Client: The target is a DUF3006 family protein from Halobacteria: MPETYTAVLDRFEESTAVLLLEQDGEQVEEMNVARDMLPRAGRHQDAIFELEISDETVSLRYREQDTEQRRTDAQSRFDRLSTELPDERSGTE

The starting antibody Fv, with each chain numbered sequentially, is: VH: QVQLQQSGAEVMKPGASVKISCKGTGYESDDYYDEWVKQRPGHGLERIGEIVENNLFMNYNEKFRGKATFTADKSSKTAYMQLSSLTSEDSAVYYCARVGQDDDEEIYWGQGTSVTVSS VL: DVLMTQTPLSLPVSLGDQASISCRSSQSLKDDDDDNELEWYLQKPGQSPKLLIYKDDNLASGVPDRFSGSGSGTDFTLKISRVEAEDLGVYYCFQDYHTEETFGGGTKLEIK

In silico complex, binder last:
Amino acid sequence: MPETYTAVLDRFEESTAVLLLEQDGEQVEEMNVARDMLPRAGRHQDAIFELEISDETVSLRYREQDTEQRRTDAQSRFDRLSTELPDERSGTE
Amino acid sequence: QVQLQQSGAEVMKPGASVKISCKGTGYESDDYYDEWVKQRPGHGLERIGEIVENNLFMNYNEKFRGKATFTADKSSKTAYMQLSSLTSEDSAVYYCARVGQDDDEEIYWGQGTSVTVSS
Amino acid sequence: DVLMTQTPLSLPVSLGDQASISCRSSQSLKDDDDDNELEWYLQKPGQSPKLLIYKDDNLASGVPDRFSGSGSGTDFTLKISRVEAEDLGVYYCFQDYHTEETFGGGTKLEIK
């Protein structure tokens, strides 16, 4: 059976993308892949991929909905923290 | 000069499998990946997915998961696509396209392979 | 999936005419570098597709300068300043920014 991971794009180093492999929400490995192996919409920091590894092949699938969901969850968490604190730090300009 | 030669036309029965090859010549670099494209009359062009020959990475359009299977032989510069459980909706011309890594304009197309599924 | 809508479906012309082909995407194709990830292909009768334009407005190698592309986010146009017989065929736009990558339905450029 193939091994599956959630992979999160951390950064680019020139033409190399550094993916952080996660299990149970914790980083367990790093993996480098060529930039061009990523779909264009997923060539940005925090993009989420499903990684499948078998004896003979590696496949990546960009998870656009999961990427947007994690972004939305982070924003919601930030909004709740701002509401619990005095507004002088969240300020309106 | 880069050239892609695809395998010849196939006439298949429903439920069979077919394997299409795409062989490249005229270059020495390994910095390419392959895309596969389906063209049915009246339906235009439809991307099936991609495989990176030198690393055997593959991504499938979700519509084609379980239908198409990509493989490659790096030493012969040949990519393959197998179509399984053929139905009449699989009757089409299939193209391979070999795309240069890190070069948006470098793309070469095979001549196409006609697959006809008849009862 | 991102819907790519091309108009017109058929564009009859005389040789020497100007031609304009439209492609509209259901989502923005502008990436983080402000590039529009849209390509134009020509498929001549009996031939495989050929890349004409990448990233909205860049001519591929060997493509005559009578072809030009322009656009903004979701609305894109391919123009041919003076149609020649070798330009006849079906034109496809293609987006490779969003998964799943998709083609437009095609525009057939043909002689009146």

Consultant: Every structure and binding effect here is computed by a prediction model, not measured.

Client: What does the first trial do, with light chain (LC) Asp32 to Gly and Tyr97 to Leu?

Consultant: The start has no reliable pose, so their contacts are unknown. The variant is predicted to bind worse and is also unplaced, leaving the start as the baseline.

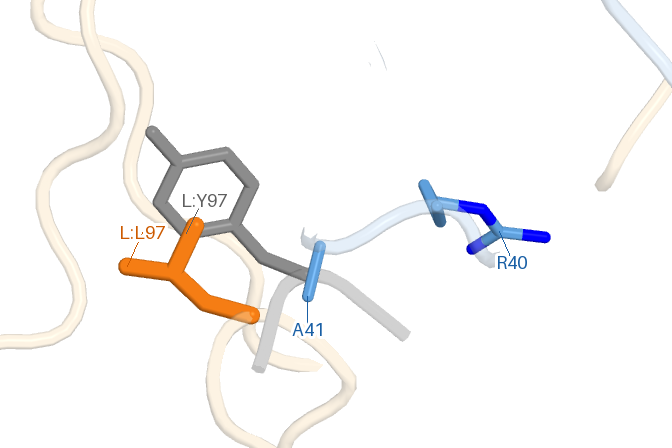
LC Tyr97 to Leu near target Arg40 and Ala41, with old side chains gray, new ones orange and target residues blue. Dashes in these pictures mark polar contacts in a single prediction; the description keeps to bonds found in a majority of the models.

Client: And heavy chain (HC) Asn55 to Arg and Gln101 to Asn, with LC Glu100 to Ser?

Consultant: A weaker binder is expected, with no dependable pose to explain why.

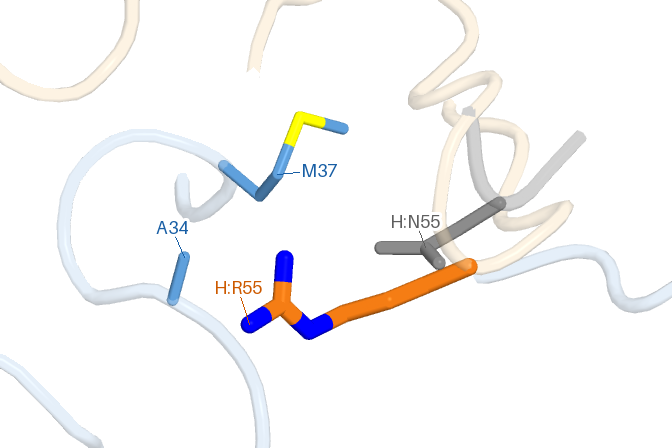
HC Asn55 to Arg near target Ala34 and Met37.

Client: What about HC Leu56 to Phe, with LC Asp32 to Gly and Glu37 to Ile?

Consultant: Predicted binding is about unchanged, and the placement remains uncertain.

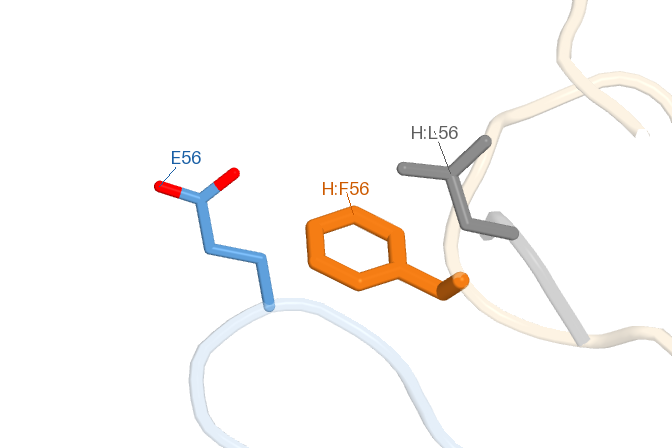
HC Leu56 to Phe near target Glu56.

Client: HC Leu56 to Trp, Asn59 to Tyr and Asp102 to Ser?

Consultant: This is predicted to bind worse, again without trustworthy contacts.

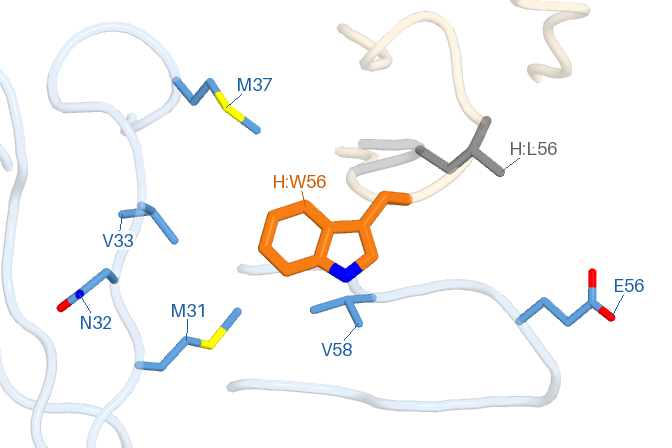
HC Leu56 to Trp near target Met31, Val33, Met37 and Val58.

Client: HC Asn59 to Ser with LC Tyr97 to Gln?

Consultant: The pair is expected to make a weaker binder, and no clear pose emerges.

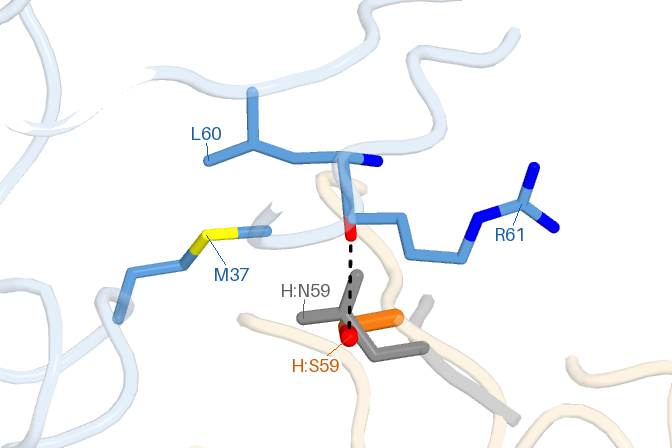
HC Asn59 to Ser near target Met37, Leu60 and Arg61.

Client: HC Val52 to Trp with Met58 to Val?

Consultant: Neither old residue has known contacts. The variant is predicted to bind far better and becomes the baseline. HC Trp52 rests against target Asp36 and Met37. HC Val58 lies against target Thr57 and Ser59, making backbone hydrogen bonds with target Val58 and Leu60. Valine favors extended strands and may help this CDR-H2 loop pair with the target's strand, while tryptophan offers the helix a broad surface. Their shares can't be separated.

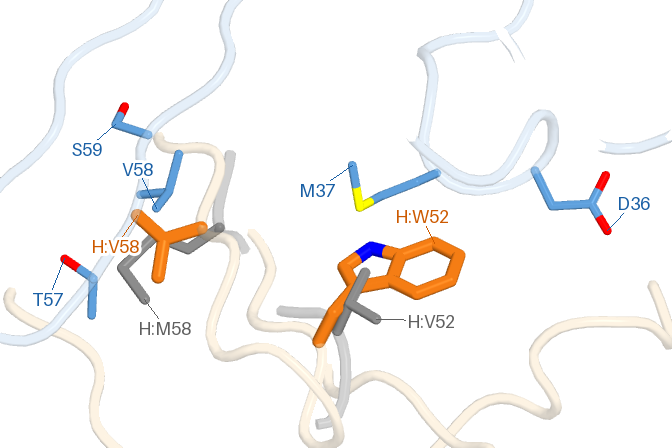
HC Met58 to Val and Val52 to Trp, with target Asp36, Met37, Thr57, Val58 and Ser59.

Client: How about HC Asn59 to Asp with LC Tyr97 to Val?

Consultant: HC Asn59 hydrogen-bonds to target Leu60's backbone. LC Tyr97, in CDR-L3, covers target Arg40 and Ala41 and bonds backbone to backbone with the latter. The variant is predicted to bind worse. HC Asp59 trades its bond for a salt bridge with target Arg61. LC Val97 keeps only the backbone bond, and its neighbors lose hydrogen bonds to target Arg40 and Glu64. Those losses probably outweigh the bridge.

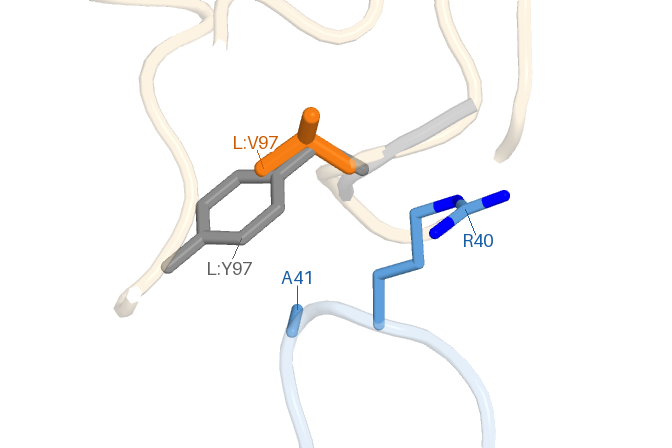
LC Tyr97 to Val beside target Arg40 and Ala41.

Client: LC Asp32 to Tyr with Tyr97 to Asp?

Consultant: LC Asp32 grazes target Arg43 and His44, while LC Tyr97 holds target Arg40 and Ala41. Expected strength is similar, so the baseline stays. The pose shifts, putting LC Tyr32 against target Arg35 and LC Asp97 against target Arg40. New HC packing may offset the loss of HC Arg65's salt bridges to target Glu50 and Glu52.

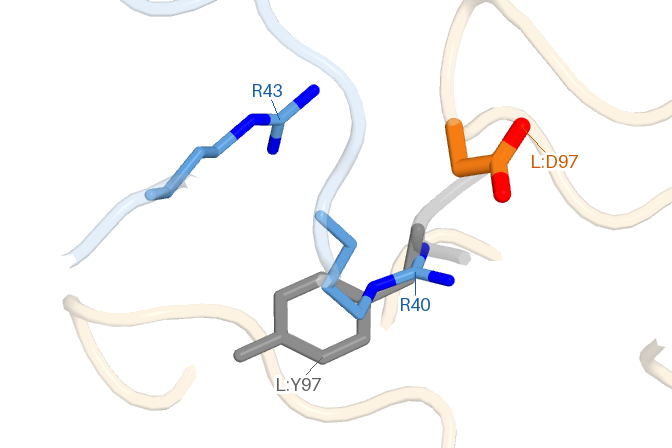
LC Tyr97 to Asp with target Arg40 and Arg43, the old binder laid onto the new pose.

Client: HC Phe57 to Glu with Asn59 to Ser?

Consultant: HC Phe57 sits on target Met31, Val33, Met37 and Val58, and HC Asn59 bonds to target Leu60. A much weaker binder is expected, and the pose becomes unreliable. Burying a charge in that hydrophobic patch is the likely cost, though both mutations could contribute.

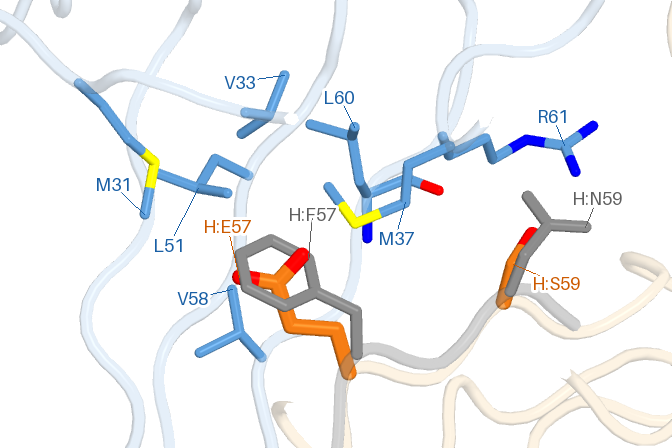
HC Phe57 to Glu and Asn59 to Ser, laid onto the earlier pose, near target Met31, Val33, Met37, Val58 and Leu60.

Client: HC Asp104 to Glu with LC Asp96 to Arg?

Consultant: Both aspartates form salt bridges with target Arg40, and LC Asp96 adds a backbone hydrogen bond. Predicted binding hardly moves, so neither mutation is kept. HC Glu104 preserves its bridge, while LC Arg96 lies against target Arg40. Arginines can stack, which may compensate for their like charges.

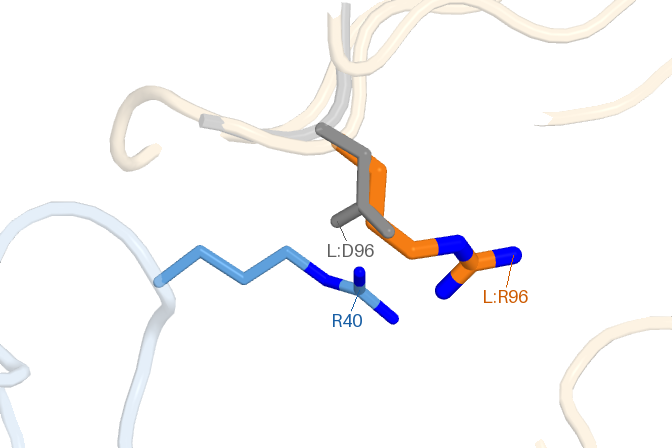
LC Asp96 to Arg beside target Arg40.

Client: HC Leu56 to Phe with Asn59 to Ser?

Consultant: These residues hydrogen-bond to the backbones of target Val58 and Leu60, respectively. The variant is predicted to bind about as well, and the baseline stands. Both bonds survive, and HC Phe56 adds contact with target Thr57. Serine seems tolerable, which points to HC Glu57 as the earlier problem.

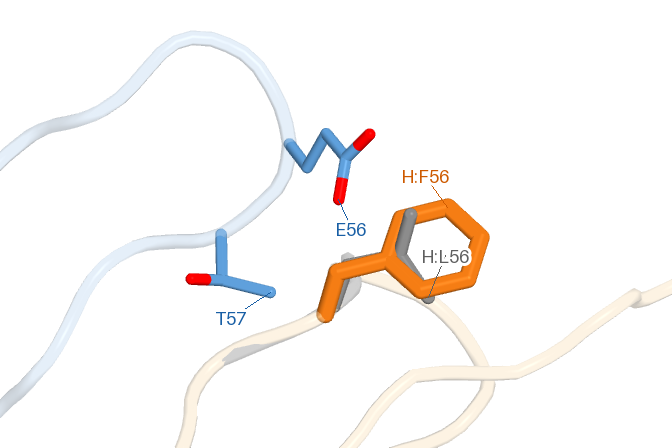
HC Leu56 to Phe beside target Glu56 and Thr57.

Client: HC Asp102 to Asn with LC Glu101 to Asn?

Consultant: HC Asp102 is near the like-charged target Asp36, and LC Glu101 brushes target Pro39. No real change in binding is expected, so neither carries forward. HC Asn102 only skims target Asp36, and LC Asn101 has no lasting contact. Both positions seem peripheral.

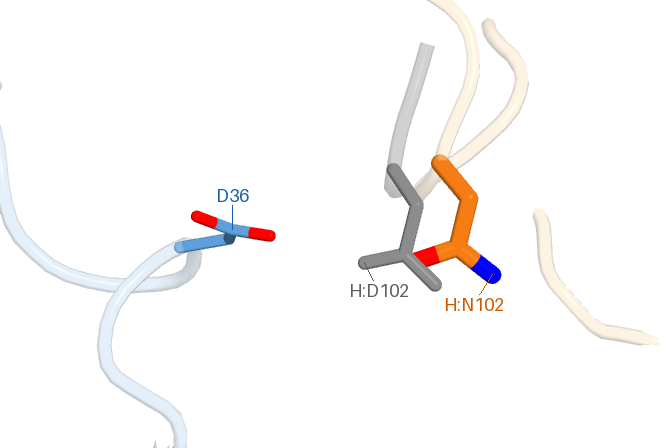
HC Asp102 to Asn beside target Asp36.

Client: HC Phe57 to Asn, with LC Asp32 to Asn and Asp96 to Gly?

Consultant: In order, they touch the target's hydrophobic patch, graze its Arg43 and His44, and bridge to its Arg40. This is predicted to bind far worse, with no credible pose. A polar group on the patch is again suspect, although the LC mutations may share the blame.

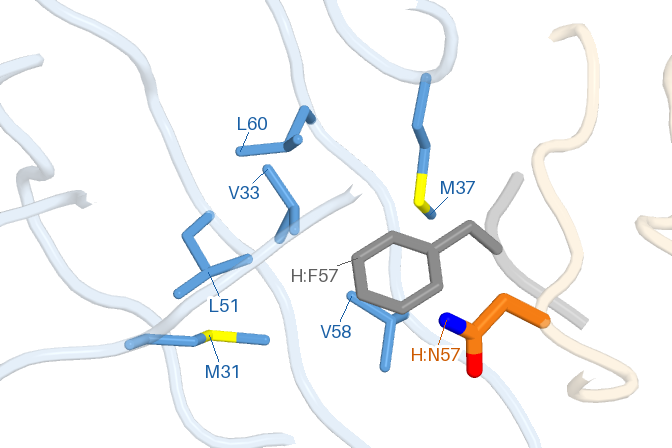
HC Phe57 to Asn near target Met31, Val33, Met37 and Val58.

Client: HC Asn55 to Glu and Phe57 to Ile, with LC Asp96 to Arg?

Consultant: HC Asn55 brushes target Met37, HC Phe57 covers the patch, and LC Asp96 pairs with target Arg40. A much stronger binder is expected, and all three enter the baseline. HC Glu55 now presses on target Met37, HC Leu56 gains target Thr57, and LC Arg96 lies against target Arg40. HC Ile57 only lightly touches target Val33, Met37, Val58 and Leu60. A smaller, strand-favoring hydrophobe may let the loop seat better, but no mutation is isolated.

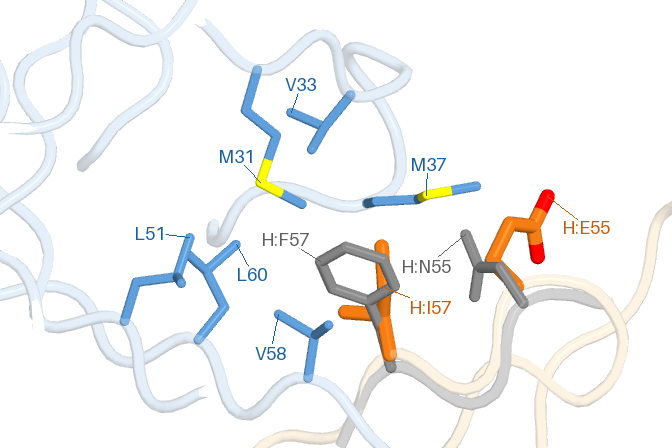
HC Phe57 to Ile and Asn55 to Glu, near target Val33, Met37, Val58 and Leu60.

Client: HC Ile57 to Gln with LC Tyr97 to Ile?

Consultant: HC Ile57 faces the patch, and LC Tyr97 covers target Arg40 and Ala41. The variant is predicted to bind much worse and has no secure pose. That fits the other polar residues at HC 57, though losing the tyrosine may also matter.

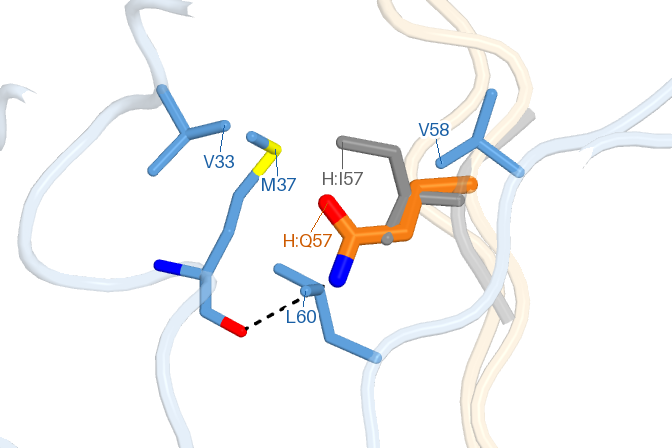
HC Ile57 to Gln near target Val33, Met37, Val58 and Leu60.

Client: HC Leu56 to Tyr with LC His98 to Tyr?

Consultant: HC Leu56 touches target Thr57 and bonds to target Val58, while LC His98 just reaches target Glu64. A far weaker binder is expected. LC Tyr98 gains packing on target Ala41 and Glu64, but HC Tyr56 keeps only its backbone bond. HC Val58 loses its bond with target Leu60 and gains one to target Ser59. Disturbed strand pairing is a plausible cause, and either mutation could be responsible.

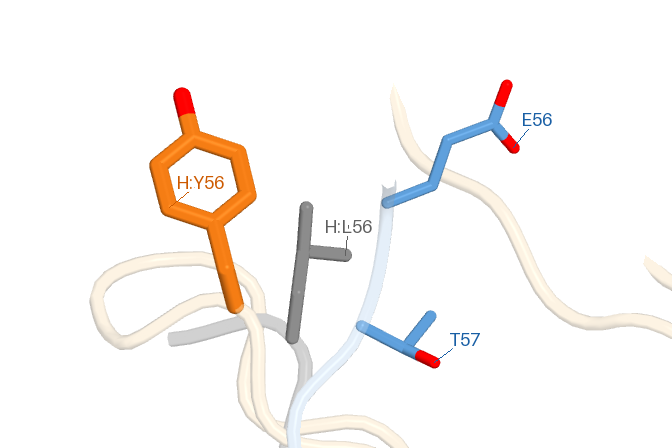
HC Leu56 to Tyr beside target Glu56 and Thr57.

Client: HC Gly100 to Tyr with LC Glu100 to Pro?

Consultant: HC Gly100 has no stable contact, and LC Glu100 forms a salt bridge with target Arg61. The pair is predicted to bind better and joins the baseline. Neither new residue steadily touches the target. HC Arg65 gains a hydrogen bond to target Ser59 but loses its bridge to target Glu50, and HC Asn59 loses its bond to target Leu60. These contacts don't explain the gain, though stiffer loops might.

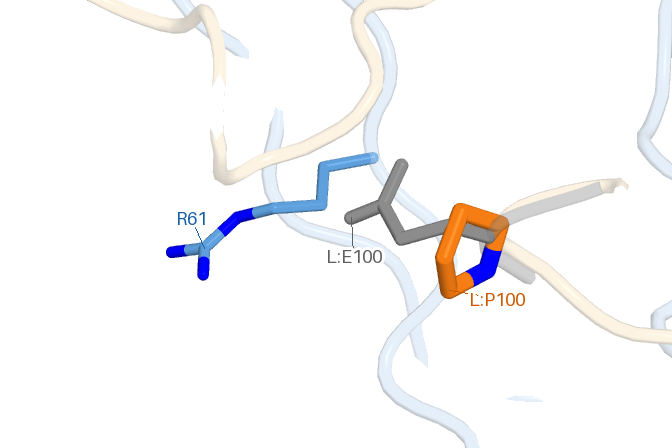
LC Glu100 to Pro near target Arg61.

Client: Which design comes out best?

Consultant: That one, with a confident modelled interface and far better predicted binding than the start. It carries HC Trp52, Glu55, Ile57, Val58 and Tyr100, plus LC Arg96 and Pro100: VH: QVQLQQSGAEVMKPGASVKISCKGTGYESDDYYDEWVKQRPGHGLERIGEIWENELIVNYNEKFRGKATFTADKSSKTAYMQLSSLTSEDSAVYYCARVYQDDDEEIYWGQGTSVTVSS VL: DVLMTQTPLSLPVSLGDQASISCRSSQSLKDDDDDNELEWYLQKPGQSPKLLIYKDDNLASGVPDRFSGSGSGTDFTLKISRVEAEDLGVYYCFQRYHTPETFGGGTKLEIK

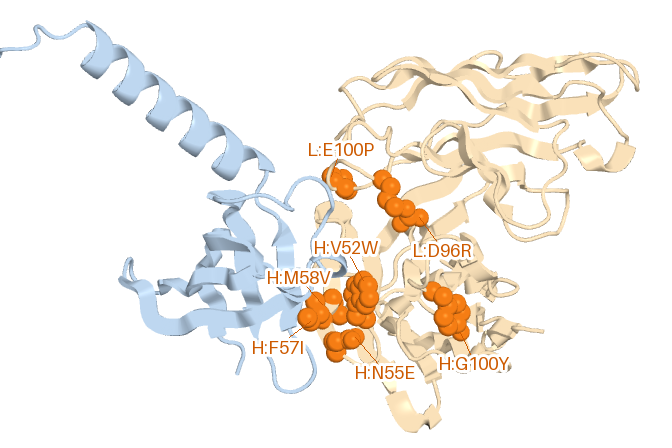
The final complex, target pale blue and binder pale orange, with side chains that differ from the start as orange spheres.

Client: So what does this target want?

Consultant: The predictions favor backbone pairing of HC 56 and 58 with target Val58 and Leu60, with leucine and valine in those binder positions. They favor tryptophan at HC 52 against target Asp36 and Met37, glutamate at HC 55 beside that methionine, and a hydrophobe such as isoleucine at HC 57.

Around this core, LC Tyr97 covers target Arg40 and Ala41, and LC His98 hydrogen-bonds to target Glu64. Salt bridges join LC Glu37 to target Arg40, HC Glu62 to target Arg61, and HC Arg65 to target Glu52.

Since mutations always come in groups, individual preferences are inferences. Still, the predictions argue against polar or charged residues at HC 57, disrupting the strand pairing, and trading packing and hydrogen bonds for one more salt bridge.